A lysine, with a long hydrocarbon stem and a charged tip, stood out from the mostly nonpolar site on this target, the probable molybdenum cofactor guanylyltransferase of a Deltaproteobacteria bacterium.

Target sequence: MKLDHIEGAILVGGASRRMGRDKARLEWNGVPLVERVANVLSSCLTRVRLVIRPGDEPPLGLPCIEDIRSARAPMVGVHAALQACERDAVLVAACDLPEIDVKLVLALLALAPHGNGPDVVAPMGAKGYEPLLAVYRTRLLPELERRIEGGELSLQSLLDDVETLAIPEATLRQIDPELRSLRNVNYPEDL

Starting 88-residue minibinder: DKEYEQVQEEFKNLSDFFEEYFPDLADDFEEMEEFVSEMVTEKGLSREEVRERLRERYEELKEKYDDLEAFLLWIILLVFAELLLEAR

Predicted complex (target, then binder):
């Protein structure tokens, strides 16, 4: 069964220059990073789209959202996903989560029901929120626009300031003691 | 008191989610939500006791439901319990 109350959005690009090549296309156990994330989200959600820069070649054959403001900061990608959303919330995921866990994704989706509720649902890890595996309400659009225009691009600060329901670290460790599902791939040697 | 009510209200909305997407789980969710509330707010059970009882219920649910459905109930109620315990 796939859920349709929330749309999925995968943020592609951004850090590819640091890697020296297209990070989304790097492979983990023979599968491109972006494809691993897309497969998990598509197993739960009826609609999953890629957030890309205008003119970039999409790494998968999924529908795309073009980020017209530039994907120089993750908040801009989150804003693009929310602006294109036809529901009242988006599950935003980074493309570099090789061990992304369908169980955690389902928990996030279930904690963000229709209508009233928190502005954001996010895991809380040891070093703070995990804002690039989290559900964001579209009602956040005016606040995101204000912050982007003001140059206040920290997602941690946003999540501190709005109504955020956190999956506590202790609960995350019940399902994933080492928090592997939240680990990013930042450099080729991490592979 | 007020913190408990806020957490309880946030989780009350999940009944509609279960009724819509996982209707077979909805009665179990409501029963277990009430049970967790009682364990934490009225009986004052320890975090470990609450976790143990929820894990036992999870094993029972795995016999009735598929693995993802049983896991979903269990993890949602674990989050609920942890938030209530933090409010205590």
């Amino acid at each position: 069964m796939k859920l349709d109350h929330i749309e999925g959005a995968i943020l592609v690009g951004g850090a590819s220059r640091r890697m020296g090549r297209d990070k989304a296309r790097l492979e983990w156990n023979g599968v491109p990073l972006v494809e691993r994330v897309a497969n998990v989200l598509s197993s739960c959600l009826t609609r999953v789209r890629l957030v890309i820069r205008p003119g970039d070649e999409p790494p998968l054959g999924l529908p795309c959202i073009e980020d017209i403001r530039s994907a120089r900061a993750p908040m801009v990608g989150v804003h693009a996903a929310l602006q294109a959303c036809e529901r009242d919330a988006v599950l935003v995921a980074a493309c570099d989560l090789p061990e992304i866990d369908v169980k955690l994704v389902l928990a996030l989706l279930a904690l963000a029901p229709h209508g009233n509720g928190p502005d954001v649902v996010a895991p809380m890890g040891a070093k703070g929120y995990e804002p690039l595996l989290a559900v964001y309400r579209t009602r956040l659009l005016p606040e995101l626009e204000r912050r982007i225009e003001g140059g206040e691009l920290s997602l941690q600060s946003l999540l501190d300031d709005v109504e955020t329901l956190a999956i506590p670290e202790a609960t995350l460790r019940q399902i994933d003691p080492e928090l592997r599902s939240l680990r990013n791939v930042n450099y080729p040697e991490d592979l | 008191d007020k913190e408990y009510e806020q957490v309880q209200e946030e989780f009350k909305n999940l009944s509609d989610f279960f009724e819509e997407y996982f209707p077979d789980l909805a009665d179990d969710f409501e029963e277990m939500e009430e049970f967790v509330s009682e364990m934490v707010t009225e009986k004052g059970l320890s975090r470990e006791e609450v976790r143990e009882r929820l894990r036992e219920r999870y094993e029972e649910l795995k016999e009735k439901y598929d693995d993802l459905e049983a896991f979903l109930l269990w993890i949602i109620l674990l989050v609920f319990a942890e938030l209530l315990l933090e409010a205590r």

The binder's fourth helix lay against that lysine, K103, and target residues including L106, L111 and I175. Its first helix reached target L3, H5 and L111. All structures and binding effects here were inferred by computation, not observed.

## Variant 1

Swapping binder F to L at position 17, E to N at 20 and E to M at 82 greatly reduced predicted binding. F17 had covered target L3, H5 and A110, and E82 had met target P168, while E20 lacked a steady partner. No reliable complex emerged, though lost aromatic coverage was a plausible cause.

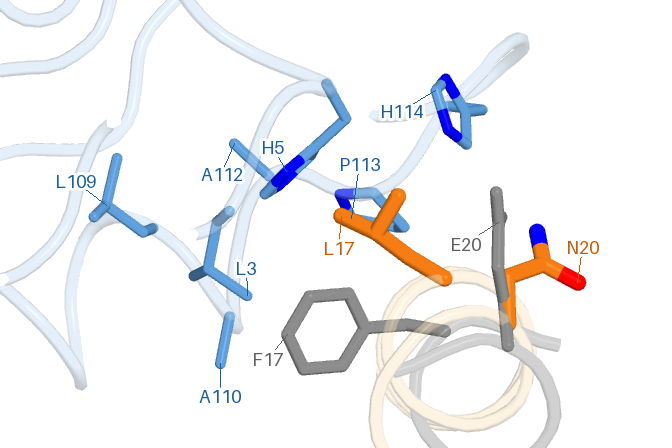
F to L at 17 and E to N at 20 overlaid on the earlier pose, with old side chains gray, new ones orange and target residues, including L3, H5 and A110, blue. Each close-up shows one of several predicted models, with close polar atoms joined by dashes; only those that persist from model to model count as bonds in the text.

## Variant 2

With I to M at position 76 and L to F at 78, computed binding went down sharply. In the fourth helix, I76 had rested against target A110 and L111, and L78 against T171 and Q174. The longer replacements may have fitted poorly, but their placement was uncertain.

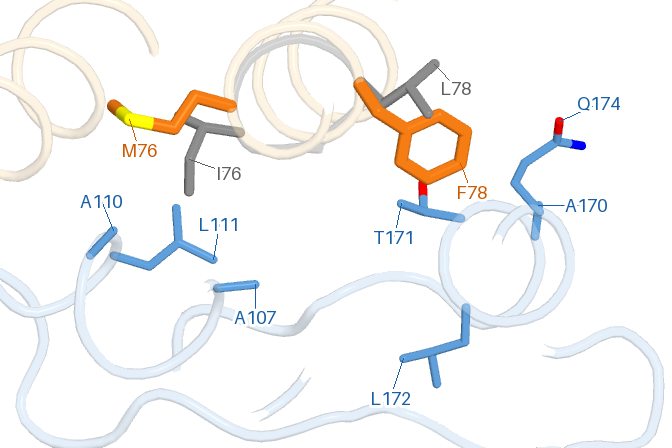
I to M at 76 and L to F at 78, overlaid near target L111 and Q174.

## Variant 3

A variant with N to W at position 13 and V to M at 79 was predicted to bind much more weakly. W13 reached target A110 and H114, and M79 added T171 to the valine's partners. However, binder L14 lost target L111 and P113, suggesting that new contacts displaced established ones.

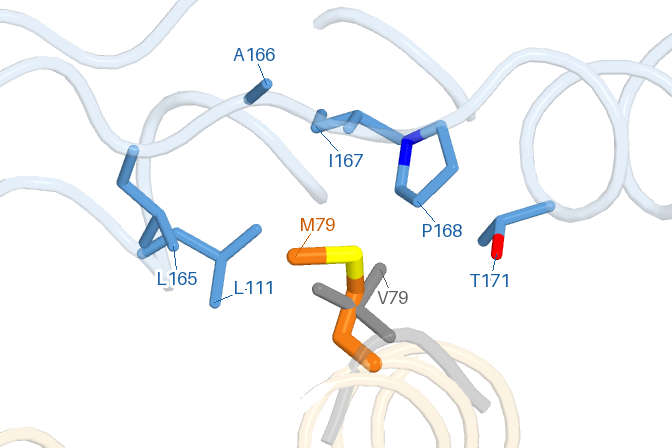
V to M at 79 beside target L111, I167, P168 and T171.

## Variant 4

Predicted binding fell steeply with L to Y at position 72, I to F at 76 and L to Y at 78. The original aliphatic side chains had met target L106, A110, L111, T171 and Q174. Three rings may have crowded this helix face, although no dependable arrangement was found.

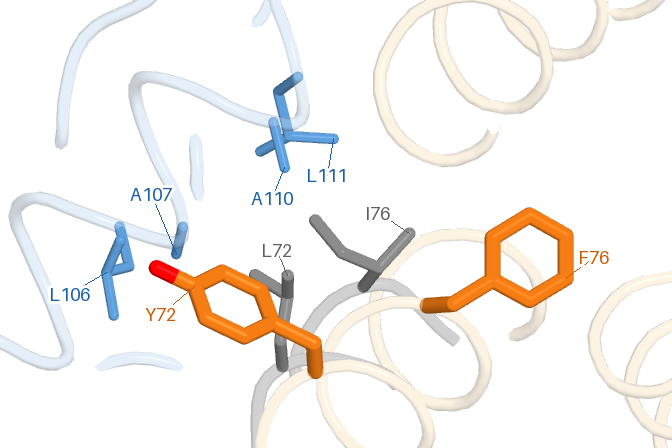
L to Y at 72 and I to F at 76, overlaid near target L106 and L111.

## Variant 5

Swapping F to R at position 11 and R to F at 51 reduced predicted binding. F11 had leaned on target L111, whereas R11 found no steady partner, consistent with a charge suiting that nonpolar spot poorly. Position 51, in the third helix, only grazed the target with either side chain.

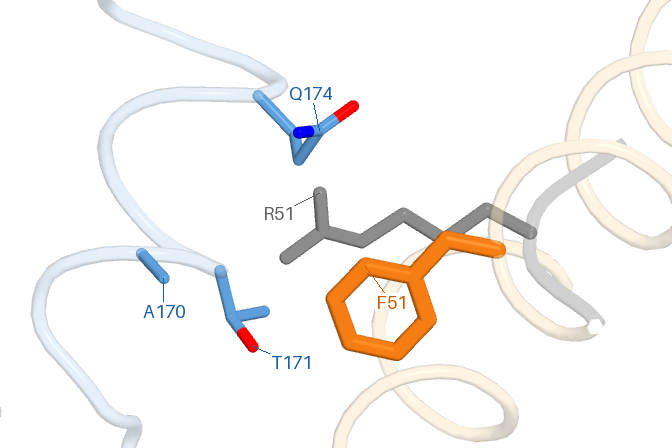
R to F at 51 near target T171 and Q174.

## Variant 6

With S to A at position 15 and F to S at 71, predicted binding was essentially unchanged. Position 15 stayed off the interface. S71 kept target K103 but gave up I175, and binder D67 formed a salt bridge with K103. Losses elsewhere, including binder Y21's hydrogen bond to target D4, may have offset that gain. The starting sequence remained the working design.

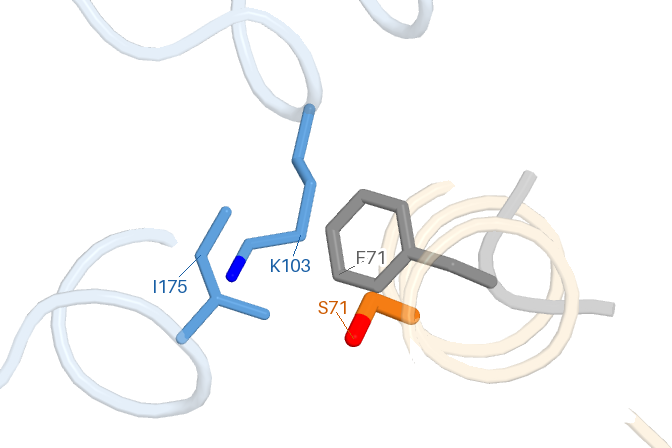
F to S at 71 beside target K103 and I175.

## Variant 7

Combining F to S at position 71 with I to V at 76 improved predicted binding. The salt bridge from binder D67 to target K103 appeared again, binder I75 also reached that lysine, and binder F22 met target L106. The smaller V76 kept target L111 while releasing A110. Comparison with variant 6 pointed toward the valine, perhaps through easier seating of the helix, but neither swap was tested alone. Both entered the working design.

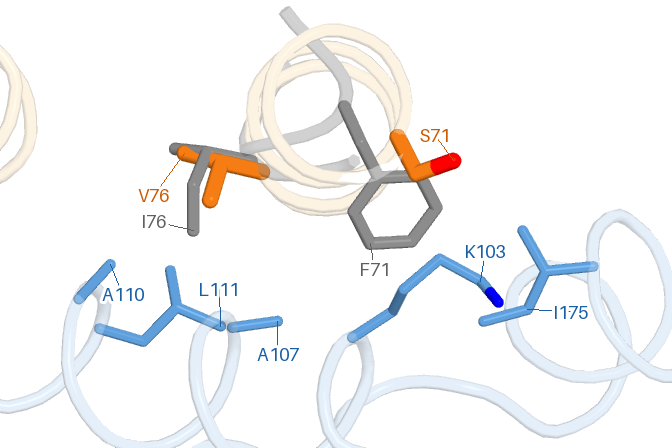
F to S at 71 and I to V at 76 near target K103, A110 and L111.

## Variant 8

Computed binding went far down with Y to L at position 21, R to N at 55 and E to V at 82. Y21 had lain against target L3 and H5 and hydrogen-bonded to D4, a bond leucine's side chain cannot make. R55 had skimmed target Q174, and E82 had touched P168. The variant could not be placed reliably.

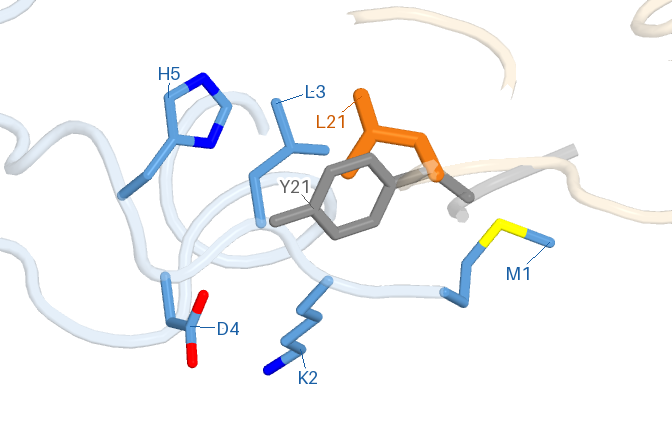
Y to L at 21, overlaid near target L3, D4 and H5.

## Variant 9

Swapping L to F at position 72 and V to A at 76 strongly reduced predicted binding. F72 kept target L106 but traded A107 for A110, and A76 lost L111. The binder shifted and its salt bridge to K103 broke, suggesting that the redistributed bulk unseated the helix.

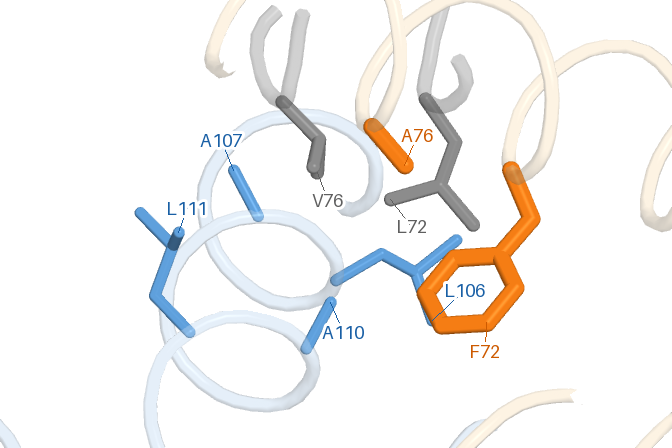
L to F at 72 and V to A at 76 beside target L106, A110 and L111.

## Variant 10

With F to I at position 11 and L to M at 68, the binder was predicted to bind far more weakly. F11 had contacted target L111, and L68 had nestled against V102, K103 and L106. Both replacements were hydrophobic, yet no convincing complex resulted, hinting that shape also mattered.

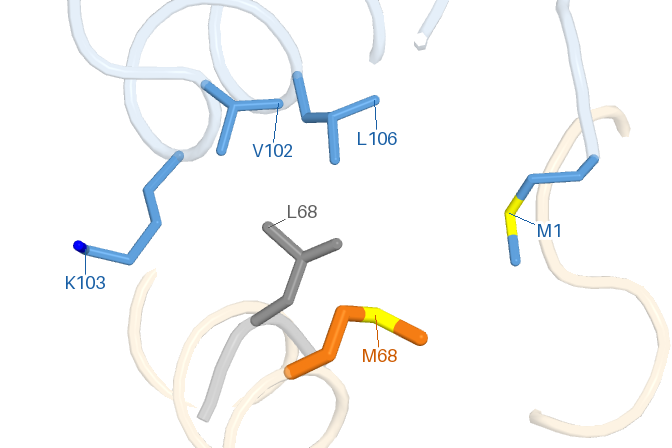
L to M at 68, overlaid near target V102, K103 and L106.

## Variant 11

Three swaps, L to F at position 14, F to Y at 17 and S to K at 71, sent computed binding sharply down. Y17 gained hydrogen bonds to target H5 and the L109 backbone but left L3. F14 kept L111 while losing A110 and P113, and K71 scarcely reached the like-charged K103. The binder moved, and the new bonds apparently did not repay the lost packing.

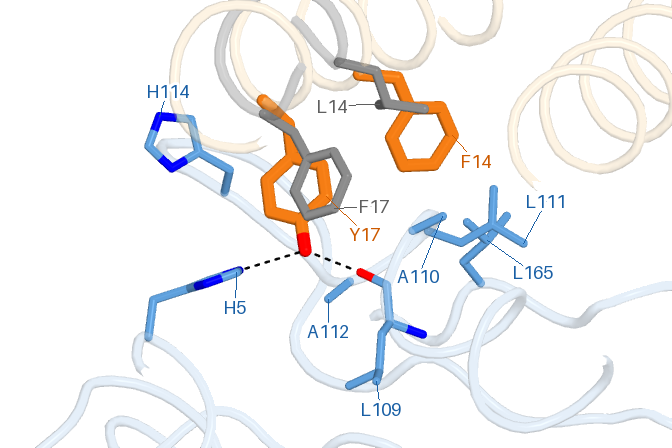
L to F at 14 and F to Y at 17 near target H5, L109 and L111, with the old binder laid onto the new pose.

## Variant 12

Predicted binding was greatly reduced by L to F at position 14, Y to H at 21 and R to L at 55. H21 retained target L3 but lost H5 and the D4 hydrogen bond, and L55 had no steady partner. As in variant 11, F14 held only L111, the binder shifted and its F11 lost L111, so a ring at 14 may have been too bulky.

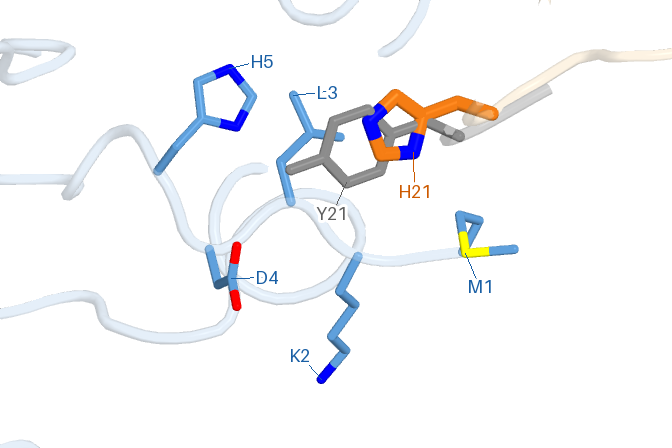
Y to H at 21 beside target L3, D4 and H5.

## Variant 13

With I to W at position 75, L to T at 78 and V to H at 79, computed binding went steeply down. The original trio had covered a stretch including target A107, L111, I167, T171 and I175. Added bulk and polarity probably suited this largely nonpolar surface badly, though the new contacts were unresolved.

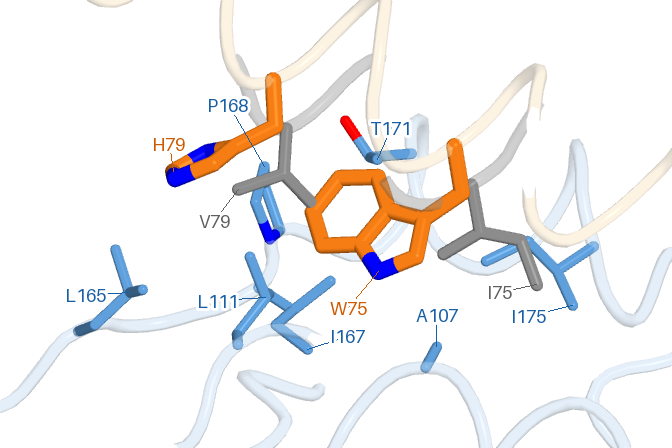
I to W at 75 and V to H at 79 near target A107, L111 and I175.

## Variant 14

A variant with E to R at position 5, F to Y at 29 and E to K at 56 was predicted to bind more tightly. These positions, spread over the first three helices, made no steady target contact before or after, and binder F22 lost target L106. The contacts therefore did not explain the gain. All three swaps joined the working design.

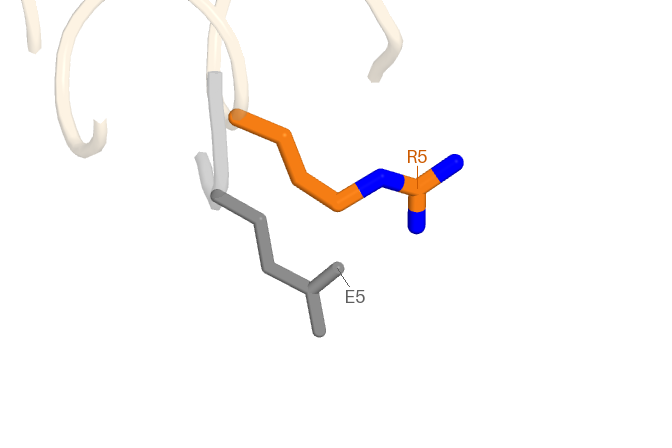
E to R at 5, with no target residue close enough to draw.

## Variant 15

Swapping F to Y at position 17, Y to H at 21 and F to E at 22 greatly reduced predicted binding. Positions 17 and 21 kept their packing partners, but the hydrogen bond to target D4 disappeared. Loop position 22 stayed marginal, brushing target M1 instead of L3. The missing bond and greater polarity may both have contributed.

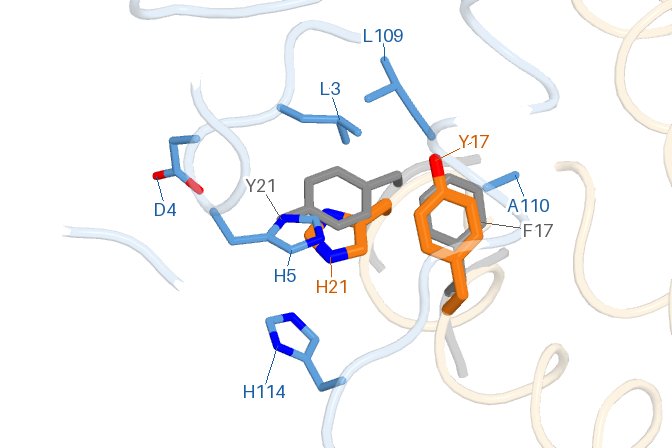
F to Y at 17 and Y to H at 21 near target L3, D4, H5 and A110.

## Variant 16

Computed binding dropped sharply with Y to L at position 21, R to K at 51 and D to G at 67. L21 touched target M1 and L3 but lost H5 and D4, G67 removed the salt bridge to K103, and K51 had no steady partner. Binder V79 and E82 also left target P168. Losing polar anchors on both helices was a plausible explanation.

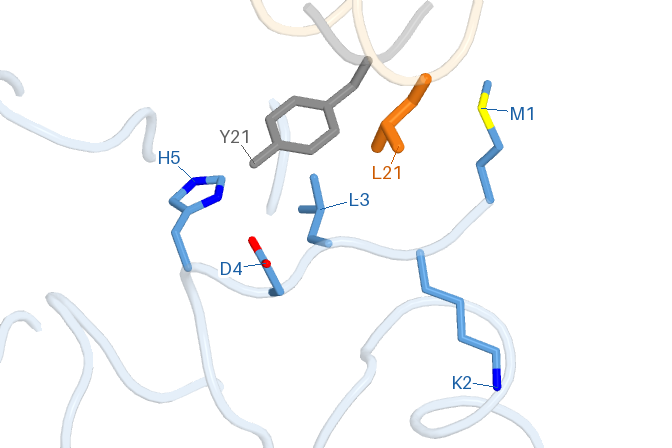
Y to L at 21 beside target M1, L3, D4 and H5.

## Variant 17

With L to E at position 68, L to I at 72 and I to R at 75, predicted binding was much reduced. The original residues had formed a nonpolar strip against target K103, L106, A107 and I175. No trustworthy complex emerged, possibly because burying charges there was costly.

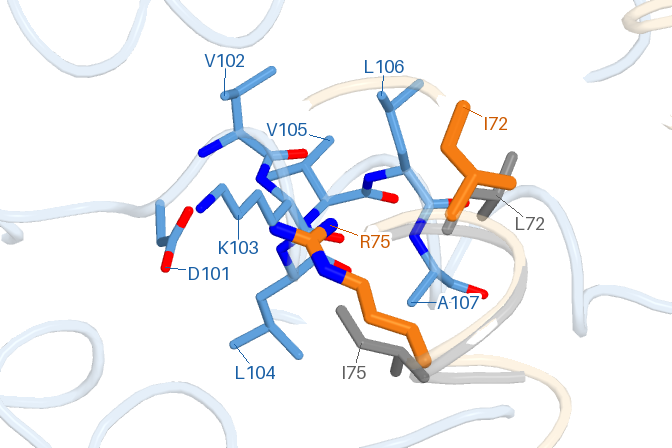
L to I at 72 and I to R at 75, overlaid near target K103, L106 and A107.

## What the predictions favored

Variant 14 was the best design overall, predicted to bind more tightly than the start. It carried E to R at position 5, F to Y at 29, E to K at 56, F to S at 71 and I to V at 76.

Final sequence: DKEYRQVQEEFKNLSDFFEEYFPDLADDYEEMEEFVSEMVTEKGLSREEVRERLRKRYEELKEKYDDLEASLLWIVLLVFAELLLEAR

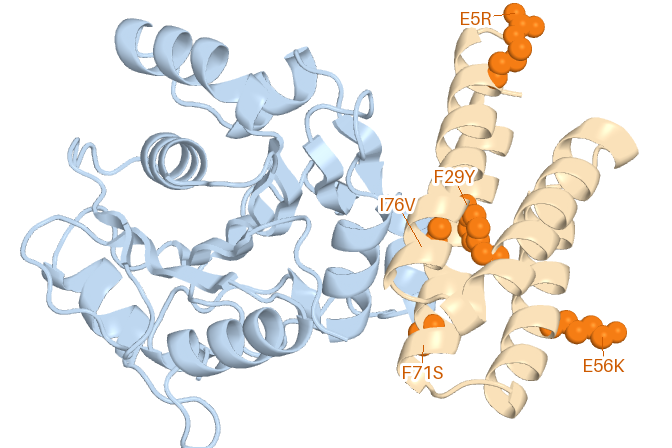
The final complex, with the target pale blue, the binder pale orange and side chains that differ from the start as orange spheres.

Because swaps always came in groups, preferences at single positions remained inferences. The predictions favored aliphatic side chains at binder positions 68, 72, 75, 78 and 79, along with W74, against the surface spanning target K103, L106, L111, T171 and I175. They also favored a compact valine at 76, a small serine at 71 and an aspartate at 67 to pair with target K103.

On the first helix, they favored F11 and L14 near target L111, F17 over L3 and A110, and Y21 hydrogen-bonded to D4. They disfavored variants that put rings at 14, 72 or 76, introduced charge at 11, 68 or 75, or gave up the tyrosine at 21.